# Side-chain recognition between a minibinder and Gp41

Target, Gp41: MNCNCISKIEIKLAKRYSEELGVDASADCQSAGFSMSDNSIRVIHKTEFKIVAQAKGFTRGKLIPVISSYCPFCGKSTAEGASHG

Starting minibinder: SSSDMKISWEEVYKFYKEIKKVDKELGEEFKKIMKKLKNNEEFTPEDLKTAIKIIKKAREFAKSGLLSSETVAKISALLAHLLARQGLAAGESG

Here is the predicted structure of the unmutated complex.
């Protein structure tokens, strides 16, 4: 993520729910993560898919993450970085 | 080309809980640093010094059996890449 959309949404949701619930609330985007390559680290956005099958580890469904190429909120690329190795 | 190493926020939160069990204050410092990274916030010199401290202590905890070697490798990778982005050599500061 080359933008702050996740952080901005977390702040807005935390504020809204703190006011609604009357207690301090926090919001953490469950789709956030980190990608590391050659002397760099960046925030990523993932989408999870549940894979269900009659196989060990899949009968109740296994969540498989797929990494977004773009921020789903502003459309900015997640692949932009310093250099390719 | 090599594939990027990827760690979810859920995994980072798990690392925080594992560190906190061993060293409460260090765990909170780790969470703060990773939250700043997630939010694209600027790091202070104190934050970077803390990141180096966490790498060193996590390695000690692995040697003592208090943290798994796999967990420490992932924590170290996260923080080393953060330090490299800031222009610091991983694990050689101090």
């Amino acid at each position: 993520m080359n933008c702050n959309c996740i952080s901005k949404i977390e702040i807005k949701l935390a504020k809204r729910y703190s006011e609604e619930l009357g207690v301090d609330a926090s919001a953490d985007c469950q789709s956030a993560g980190f990608s590391m390559s050659d002397n760099s680290i960046r925030v990523i956005h993932k989408t999870e898919f549940k894979i269900v099958a009659q196989a060990k580890g899949f009968t109740r469904g296994k969540l498989i993450p797929v990494i977004s190429s773009y921020c789903p909120f502003c459309g900015k690329s997640t692949a932009e970085g310093a250099s390719h190795g | 080309s090599s594939s990027d190493m990827k760690i979810s926020w859920e995994e980072v939160y798990k690392f925080y809980k594992e560190i906190k069990k061993v060293d409460k204050e260090l765990g909170e410092e780790f969470k703060k640093i990773m939250k700043k990274l997630k939010n694209n916030e600027e790091f202070t010199p104190e934050d970077l010094k803390t990141a180096i401290k966490i790498i060193k202590k996590a390695r000690e905890f692995a040697k003592s059996g208090l943290l798994s070697s796999e967990t420490v490798a992932k924590i170290s990778a996260l923080l080393a890449h953060l330090l490299a982005r800031q222009g610091l050599a991983a694990g050689e500061s101090g």

All structures and changes in binding described here come from computational prediction, not from laboratory measurement.

## Trial 1: M5F/I7H/H81I

The substitutions fall in a binder loop (M5), its strand (I7) and helix 4 (H81). The starting design has no reliable pose, so their contacts are unknown. Predicted binding deteriorates after M5F/I7H/H81I. The variant also lacks a dependable pose and is set aside.

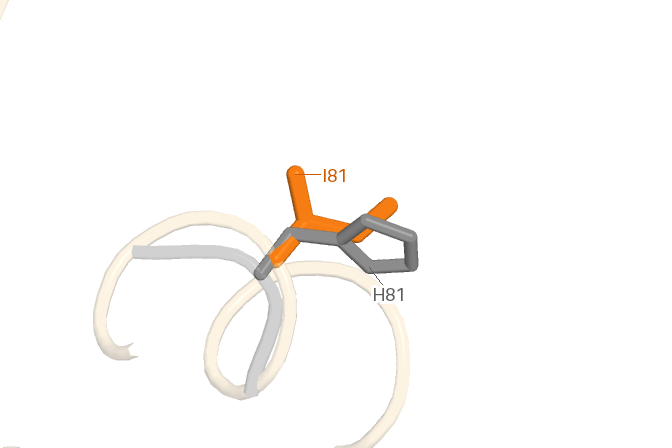
H81I, with the old binder overlaid on the new pose and no target residue near enough to draw; close-ups show old side chains gray, new ones orange and target residues blue. Here and below, any dashes link polar atoms that lie close in one sampled model; the discussion ignores those that don't recur across predictions.

## Trial 2: L78W

L78, in binder helix 4 and without known partners, becomes a bulky tryptophan. With L78W, the binder is predicted to bind less tightly. Its placement remains too uncertain to explain why, and leucine stays.

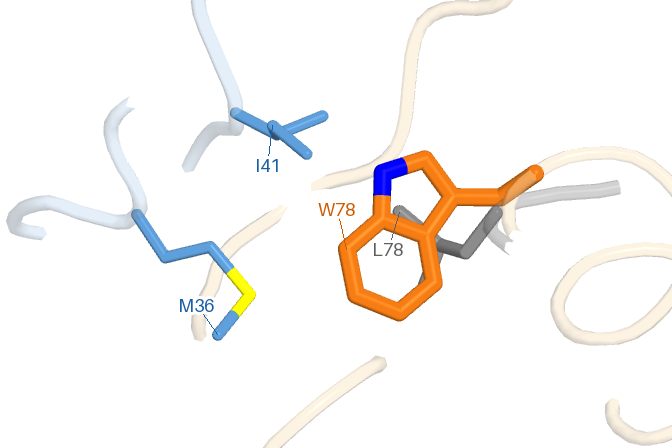
L78W beside target M36 and I41, with the old binder overlaid on the new pose.

## Trial 3: D4V/I7M/M34I

Nonpolar side chains replace the binder's loop residue D4, strand residue I7 and helix 2 residue M34, none with established contacts. The computed result is a loss relative to the working design, still the starting sequence. No credible pose emerges, and the substitutions are dropped.

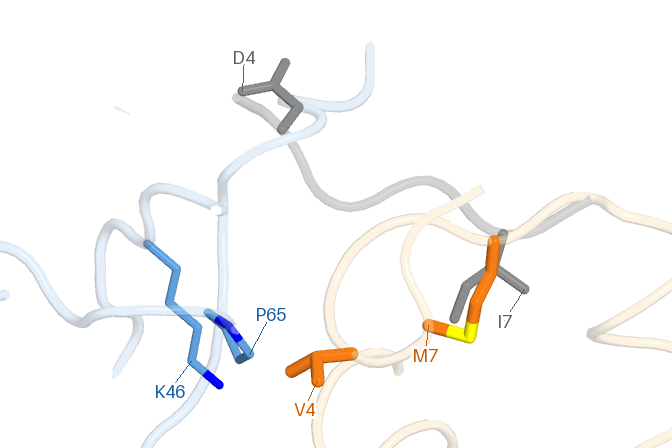
D4V and I7M with target K46 and P65, the old binder overlaid on the new pose.

## Trial 4: I7Q

Binder I7, its partners still undefined, becomes polar glutamine. Against this variant, the working design is expected to remain the better binder. Glutamine generally favors strands less than isoleucine does, but no trustworthy pose is available to test that explanation.

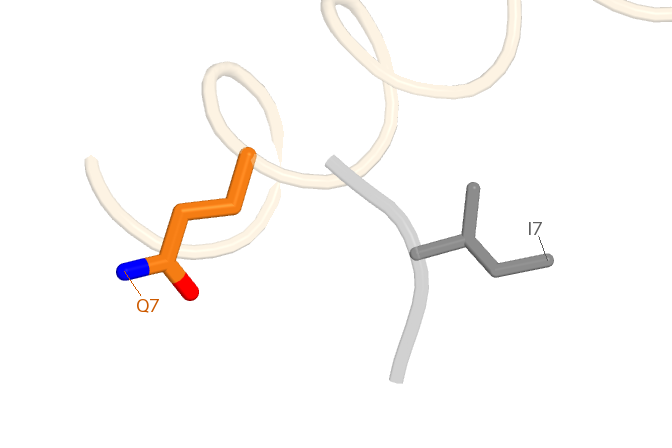
I7Q, with the old binder overlaid on the new pose and no target residue within range.

## Trial 5: K6I

K6, a charged strand residue of the binder with no assignable contacts, becomes isoleucine. Predicted binding improves greatly, and K6I enters the working design.

A confident pose now appears, with binder I6 resting against target I44, P65 and I67. Isoleucine probably serves twice: its β-branched shape favors a strand, and it covers a hydrophobic patch where lysine's charge would be costly to bury.

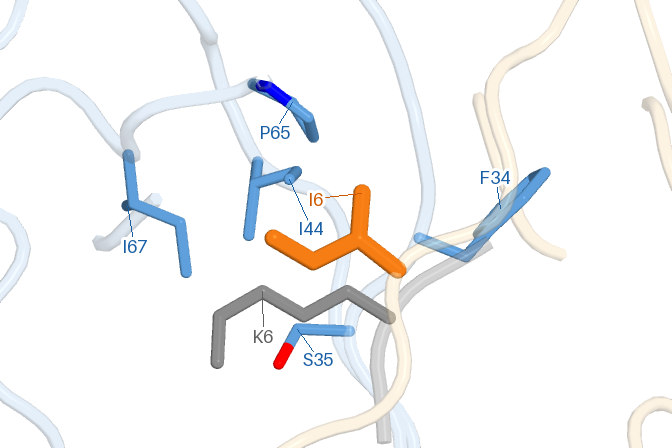
K6I among target F34, S35, I44, P65 and I67.

## Trial 6: I6F

Binder I6, seated on target I44, P65 and I67, becomes phenylalanine. The binder is predicted to bind far less tightly, so isoleucine stays. The ring keeps only P65, and binder H81 loses target I41. Hydrophobicity alone seems insufficient; the patch apparently prefers a compact aliphatic group to a flat ring.

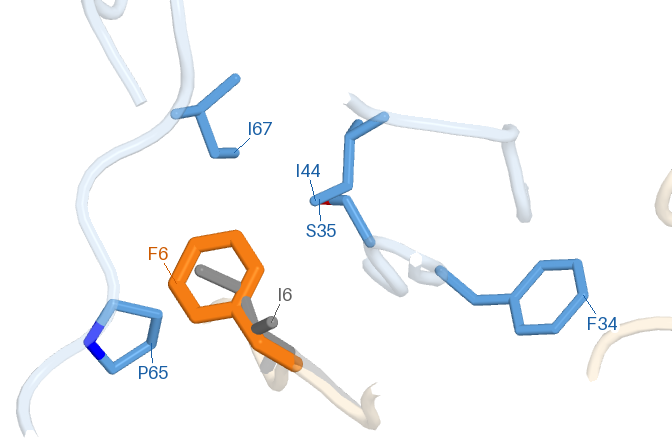
I6F with target I44, P65 and I67 nearby.

## Trial 7: H81I

Binder H81 lies against target M36, N39, S40 and I41. For H81I, the computed result is a loss relative to the working design, which keeps histidine. Isoleucine holds M36, S40 and I41 but misses N39. Its β-branching, useful in a strand, may fit this helical position poorly.

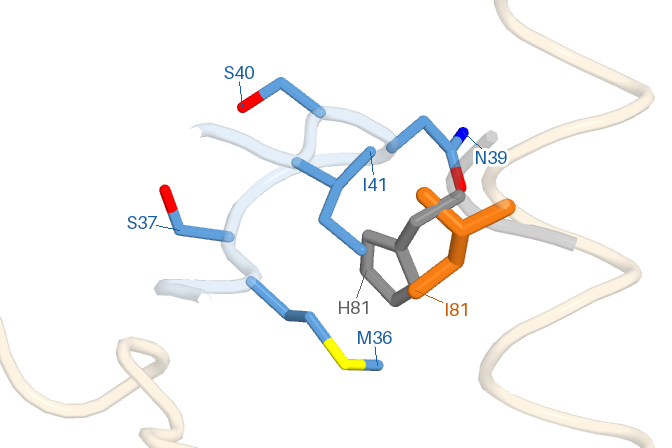
H81I beside target M36, N39, S40 and I41.

## Trial 8: W9M/A77D/L88I

Binder W9, in helix 1, contacts target D28, A32 and F34, hydrogen-bonding to D28 and, backbone to backbone, to A32. In helix 4, A77 and L88 merely graze target M36 and N39, respectively. The working design is expected to remain by far the better binder and is retained.

Binder M9 keeps A32 and F34 but loses D28; D77 still grazes M36, and I88 has no lasting contact. Binder K35 also loses its salt bridge to target D28, while binder M34 and H81 lose target F34 and S40. Removing the indole is a plausible cause, though untested alone.

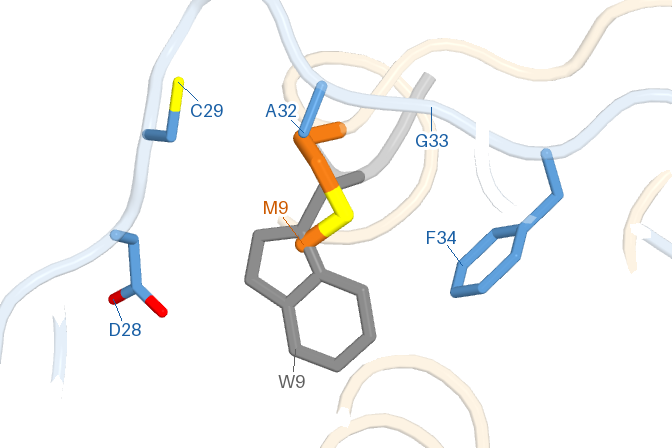
W9M with target D28, A32 and F34.

## Trial 9: K53E

K53, in binder helix 3, has no steady contact with the target. Predicted binding remains comparable after K53E, which is not adopted. Glutamate finds no partner either, probably explaining why the charge reversal matters so little.

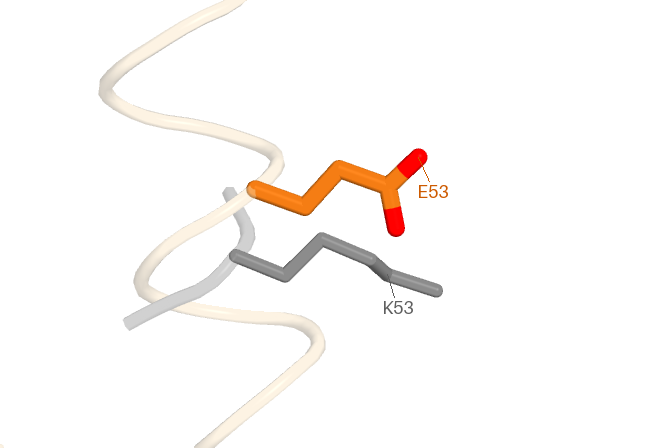
K53E, with no target residue close enough to draw.

## Trial 10: S8T/N39R/R85A

Binder S8, in the strand, brushes target A32, G33 and K46, while binder N39, in helix 2, touches target S7. R85, in helix 4, hydrogen-bonds to the backbones of target N39 and I41. With S8T/N39R/R85A, the binder is predicted to bind more tightly, and all three are carried forward.

Binder T8 packs against target K46 and P65, and R39 keeps S7 while adding a salt bridge to target E10. A85 only skims target N39; binder W9 loses its hydrogen bond to D28, and H81 its packing with I41. The added methyl group and charge pair may outweigh these losses, but their contributions cannot be separated.

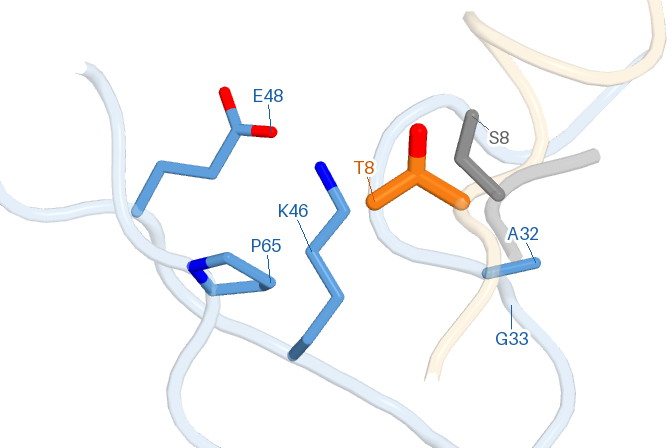
S8T near target A32, G33, K46 and P65.

## Trial 11: I7V/N40Q/H81L

Binder I7 pairs its backbone with target F34 and packs against F34 and M36. Loop residue N40 hydrogen-bonds to target N4, and H81 now touches M36 and bonds to the backbone of target D38. The computed result is a gain over the working design, which takes all three substitutions.

V7 retains just the backbone pairing, and Q40 keeps N4 while reaching target V43. L81 covers target M36, N39 and I41, and binder K38 gains target I6. Leucine may fit this helix better than isoleucine did, although no single substitution can be credited.

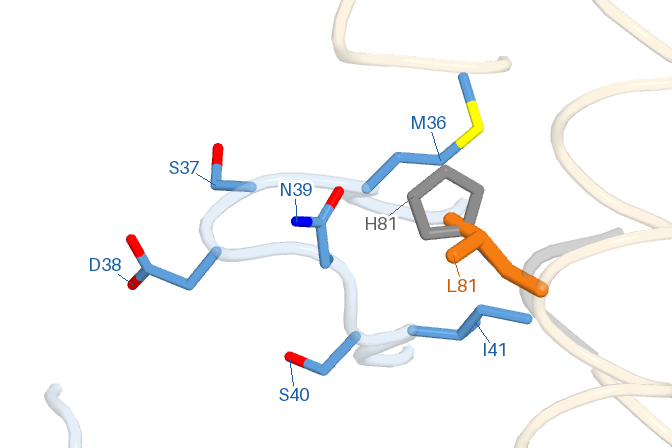
H81L beside target M36, D38, N39 and I41.

## Trial 12: G91S

G91, late in binder helix 4, makes no persistent target contact. The G91S variant is expected to match the working design, and glycine stays. Serine likewise engages nothing, consistent with a position outside the interface.

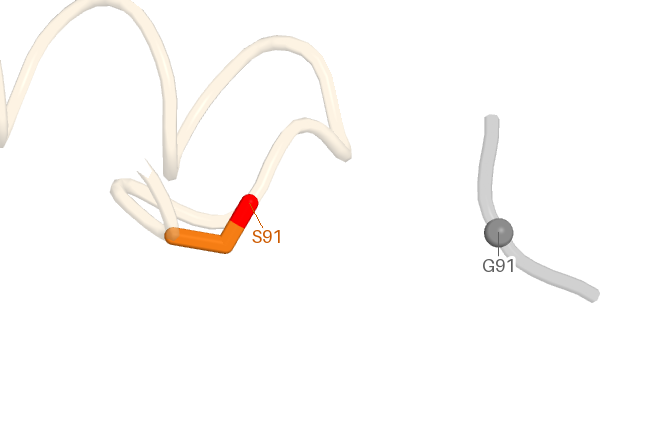
G91S, with the old binder overlaid on the new pose and no target residue nearby.

## Trial 13: V12M/R39E/L78F

Binder V12, in helix 1, grazes target F34; R39 touches target S7 and pairs with target E10; L78 packs against target F34, M36 and I41. Predicted binding deteriorates sharply, and the set is discarded.

E39 loses the salt bridge, and F78 loses M36. Binder M12, L82 and A85 gain packing, but M5 and M34 lose theirs, and the bridge from K35 to target D28 breaks. Repulsion from target E10 and crowding around target F34 could both contribute.

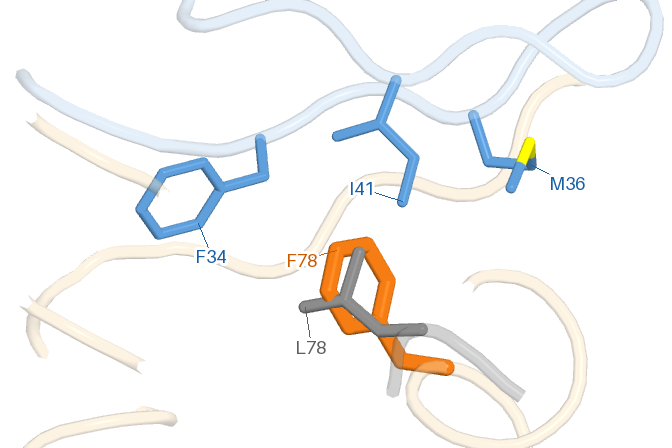
L78F with target F34, M36 and I41.

## Trial 14: K35T/K38F/L78Y

In binder helix 2, K35 forms a salt bridge with target D28. K38 bridges target E10 and D28 and lies along target I6, A32 and F34, while L78 meets F34, M36 and I41. The variant is predicted to bind far less tightly and is rejected.

It has no reliable pose. Removing both lysines probably leaves the target's acidic groups uncompensated, and tyrosine may be too large at position 78.

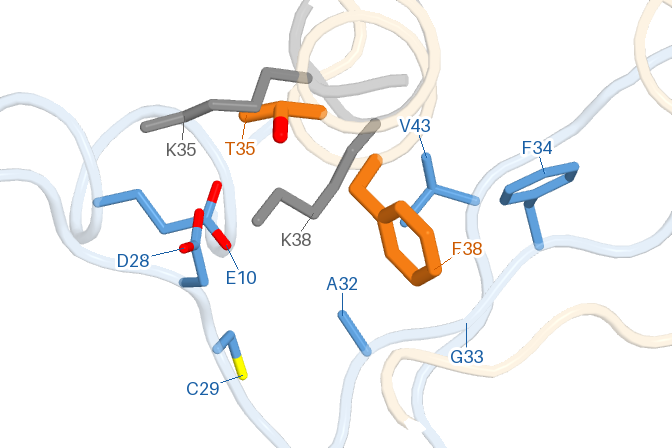
K38F and K35T with target E10, D28, A32 and F34.

## Trial 15: E10D/L37W/L81D

Binder E10, in helix 1, pairs with target K46 despite lying near target E48. L37, in helix 2, contacts target F34 and I41, and L81 covers target M36, N39 and I41. The computed result is a large loss relative to the working design, which stands.

The shorter D10 loses K46 yet remains near E48's like charge. W37 keeps leucine's partners, but D81 retains only M36. Binder K38 and L78 also shed packing contacts. A broken ion pair and a carboxylate on a largely nonpolar surface are likely contributors.

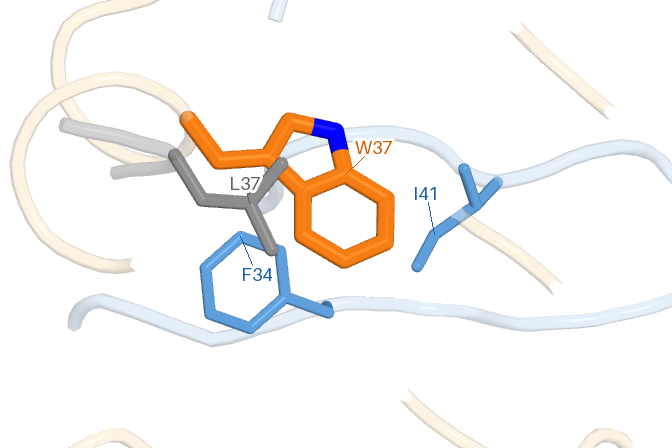
L37W beside target F34 and I41.

## Trial 16: S3I/V7N/R39N

Binder loop residue S3 touches target P65, V7 pairs with the backbone of target F34, and R39 engages target S7 and E10. The working design is expected to remain much the better binder, so it is kept.

The variant's pose becomes uncertain. Asparagine is a poor strand former and may weaken the pairing at position 7, while at 39 it cannot supply a salt bridge.

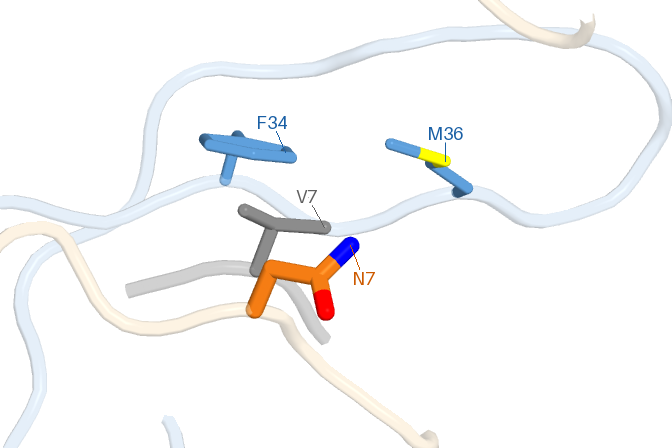
V7N with target F34 and M36.

## Trial 17: M5I/K35G/R39W

Binder M5 packs against target M36 and bonds to its backbone; K35 and R39 pair with target D28 and E10, respectively. Predicted binding deteriorates greatly, and none of the substitutions is kept.

I5 preserves methionine's contacts, but G35 touches nothing steadily, and W39 contacts target N4 and S7 without the salt bridge. Binder D4 gains a hydrogen bond to target S35, while K38 loses target I6. The missing charges, and glycine's tendency to loosen helices, probably outweigh the gains.

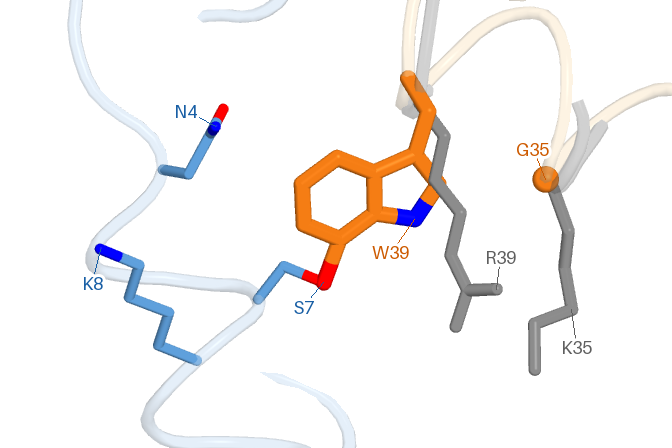
R39W and K35G with target N4, S7 and K8, the old binder overlaid on the new pose.

## Trial 18: L37H/R39Y/Q40L

Binder L37 rests on target F34 and I41, R39 engages target S7 and E10, and Q40 touches target V43 and hydrogen-bonds to N4. The variant is predicted to bind far less tightly and is dropped.

H37 loses I41, and L40 merely brushes N4. Y39 spreads over target S7, E10 and I11, but without a salt bridge. Binder L82 gains target I41, while K38 loses target I6. Extra packing apparently cannot offset the interactions removed together here.

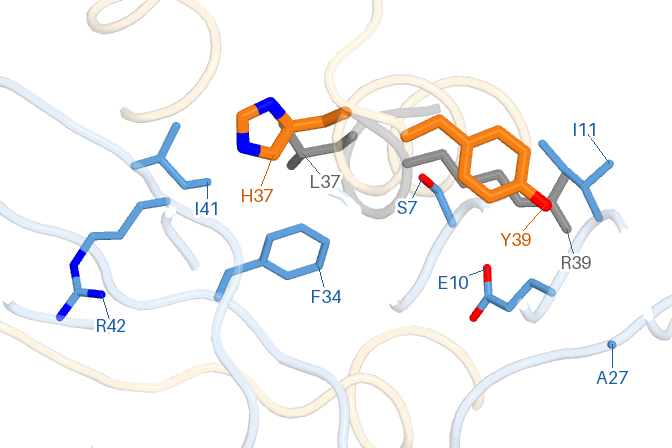
R39Y and L37H with target S7, E10, I11, F34 and I41.

## What the predictions favor against Gp41

The best design carries K6I/I7V/S8T/N39R/N40Q/H81L/R85A. It has a confident modelled interface and is predicted to bind far better than the start.

Final sequence: SSSDMIVTWEEVYKFYKEIKKVDKELGEEFKKIMKKLKRQEEFTPEDLKTAIKIIKKAREFAKSGLLSSETVAKISALLALLLAAQGLAAGESG

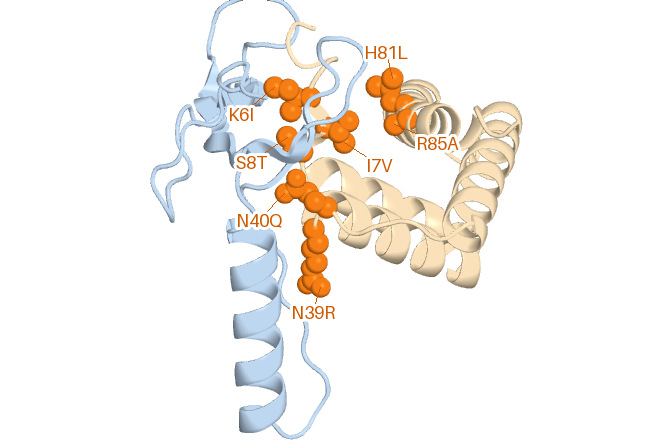
The final complex, with the target pale blue, the binder pale orange and side chains differing from the start as orange spheres.

The predictions favor a binder segment, M5 through W9, whose backbone pairs with target M36, F34 and A32. The clearest preference is isoleucine at binder position 6, against target I44, P65 and I67; lysine and phenylalanine both fare much worse.

Other preferences rest mostly on combined substitutions. Valine and threonine suit binder positions 7 and 8, and tryptophan suits 9. Leucines at 37, 78 and 81, with M34, cover the hydrophobic surface of target F34, M36 and I41. Binder K35, K38 and R39 complement target D28 and E10, binder E10 reaches target K46, and binder Q40 hydrogen-bonds to target N4.

The predictions argue against aromatic rings at binder positions 6 and 78, aspartate or isoleucine at 81, and removing, shortening or reversing the charged side chains that form salt bridges.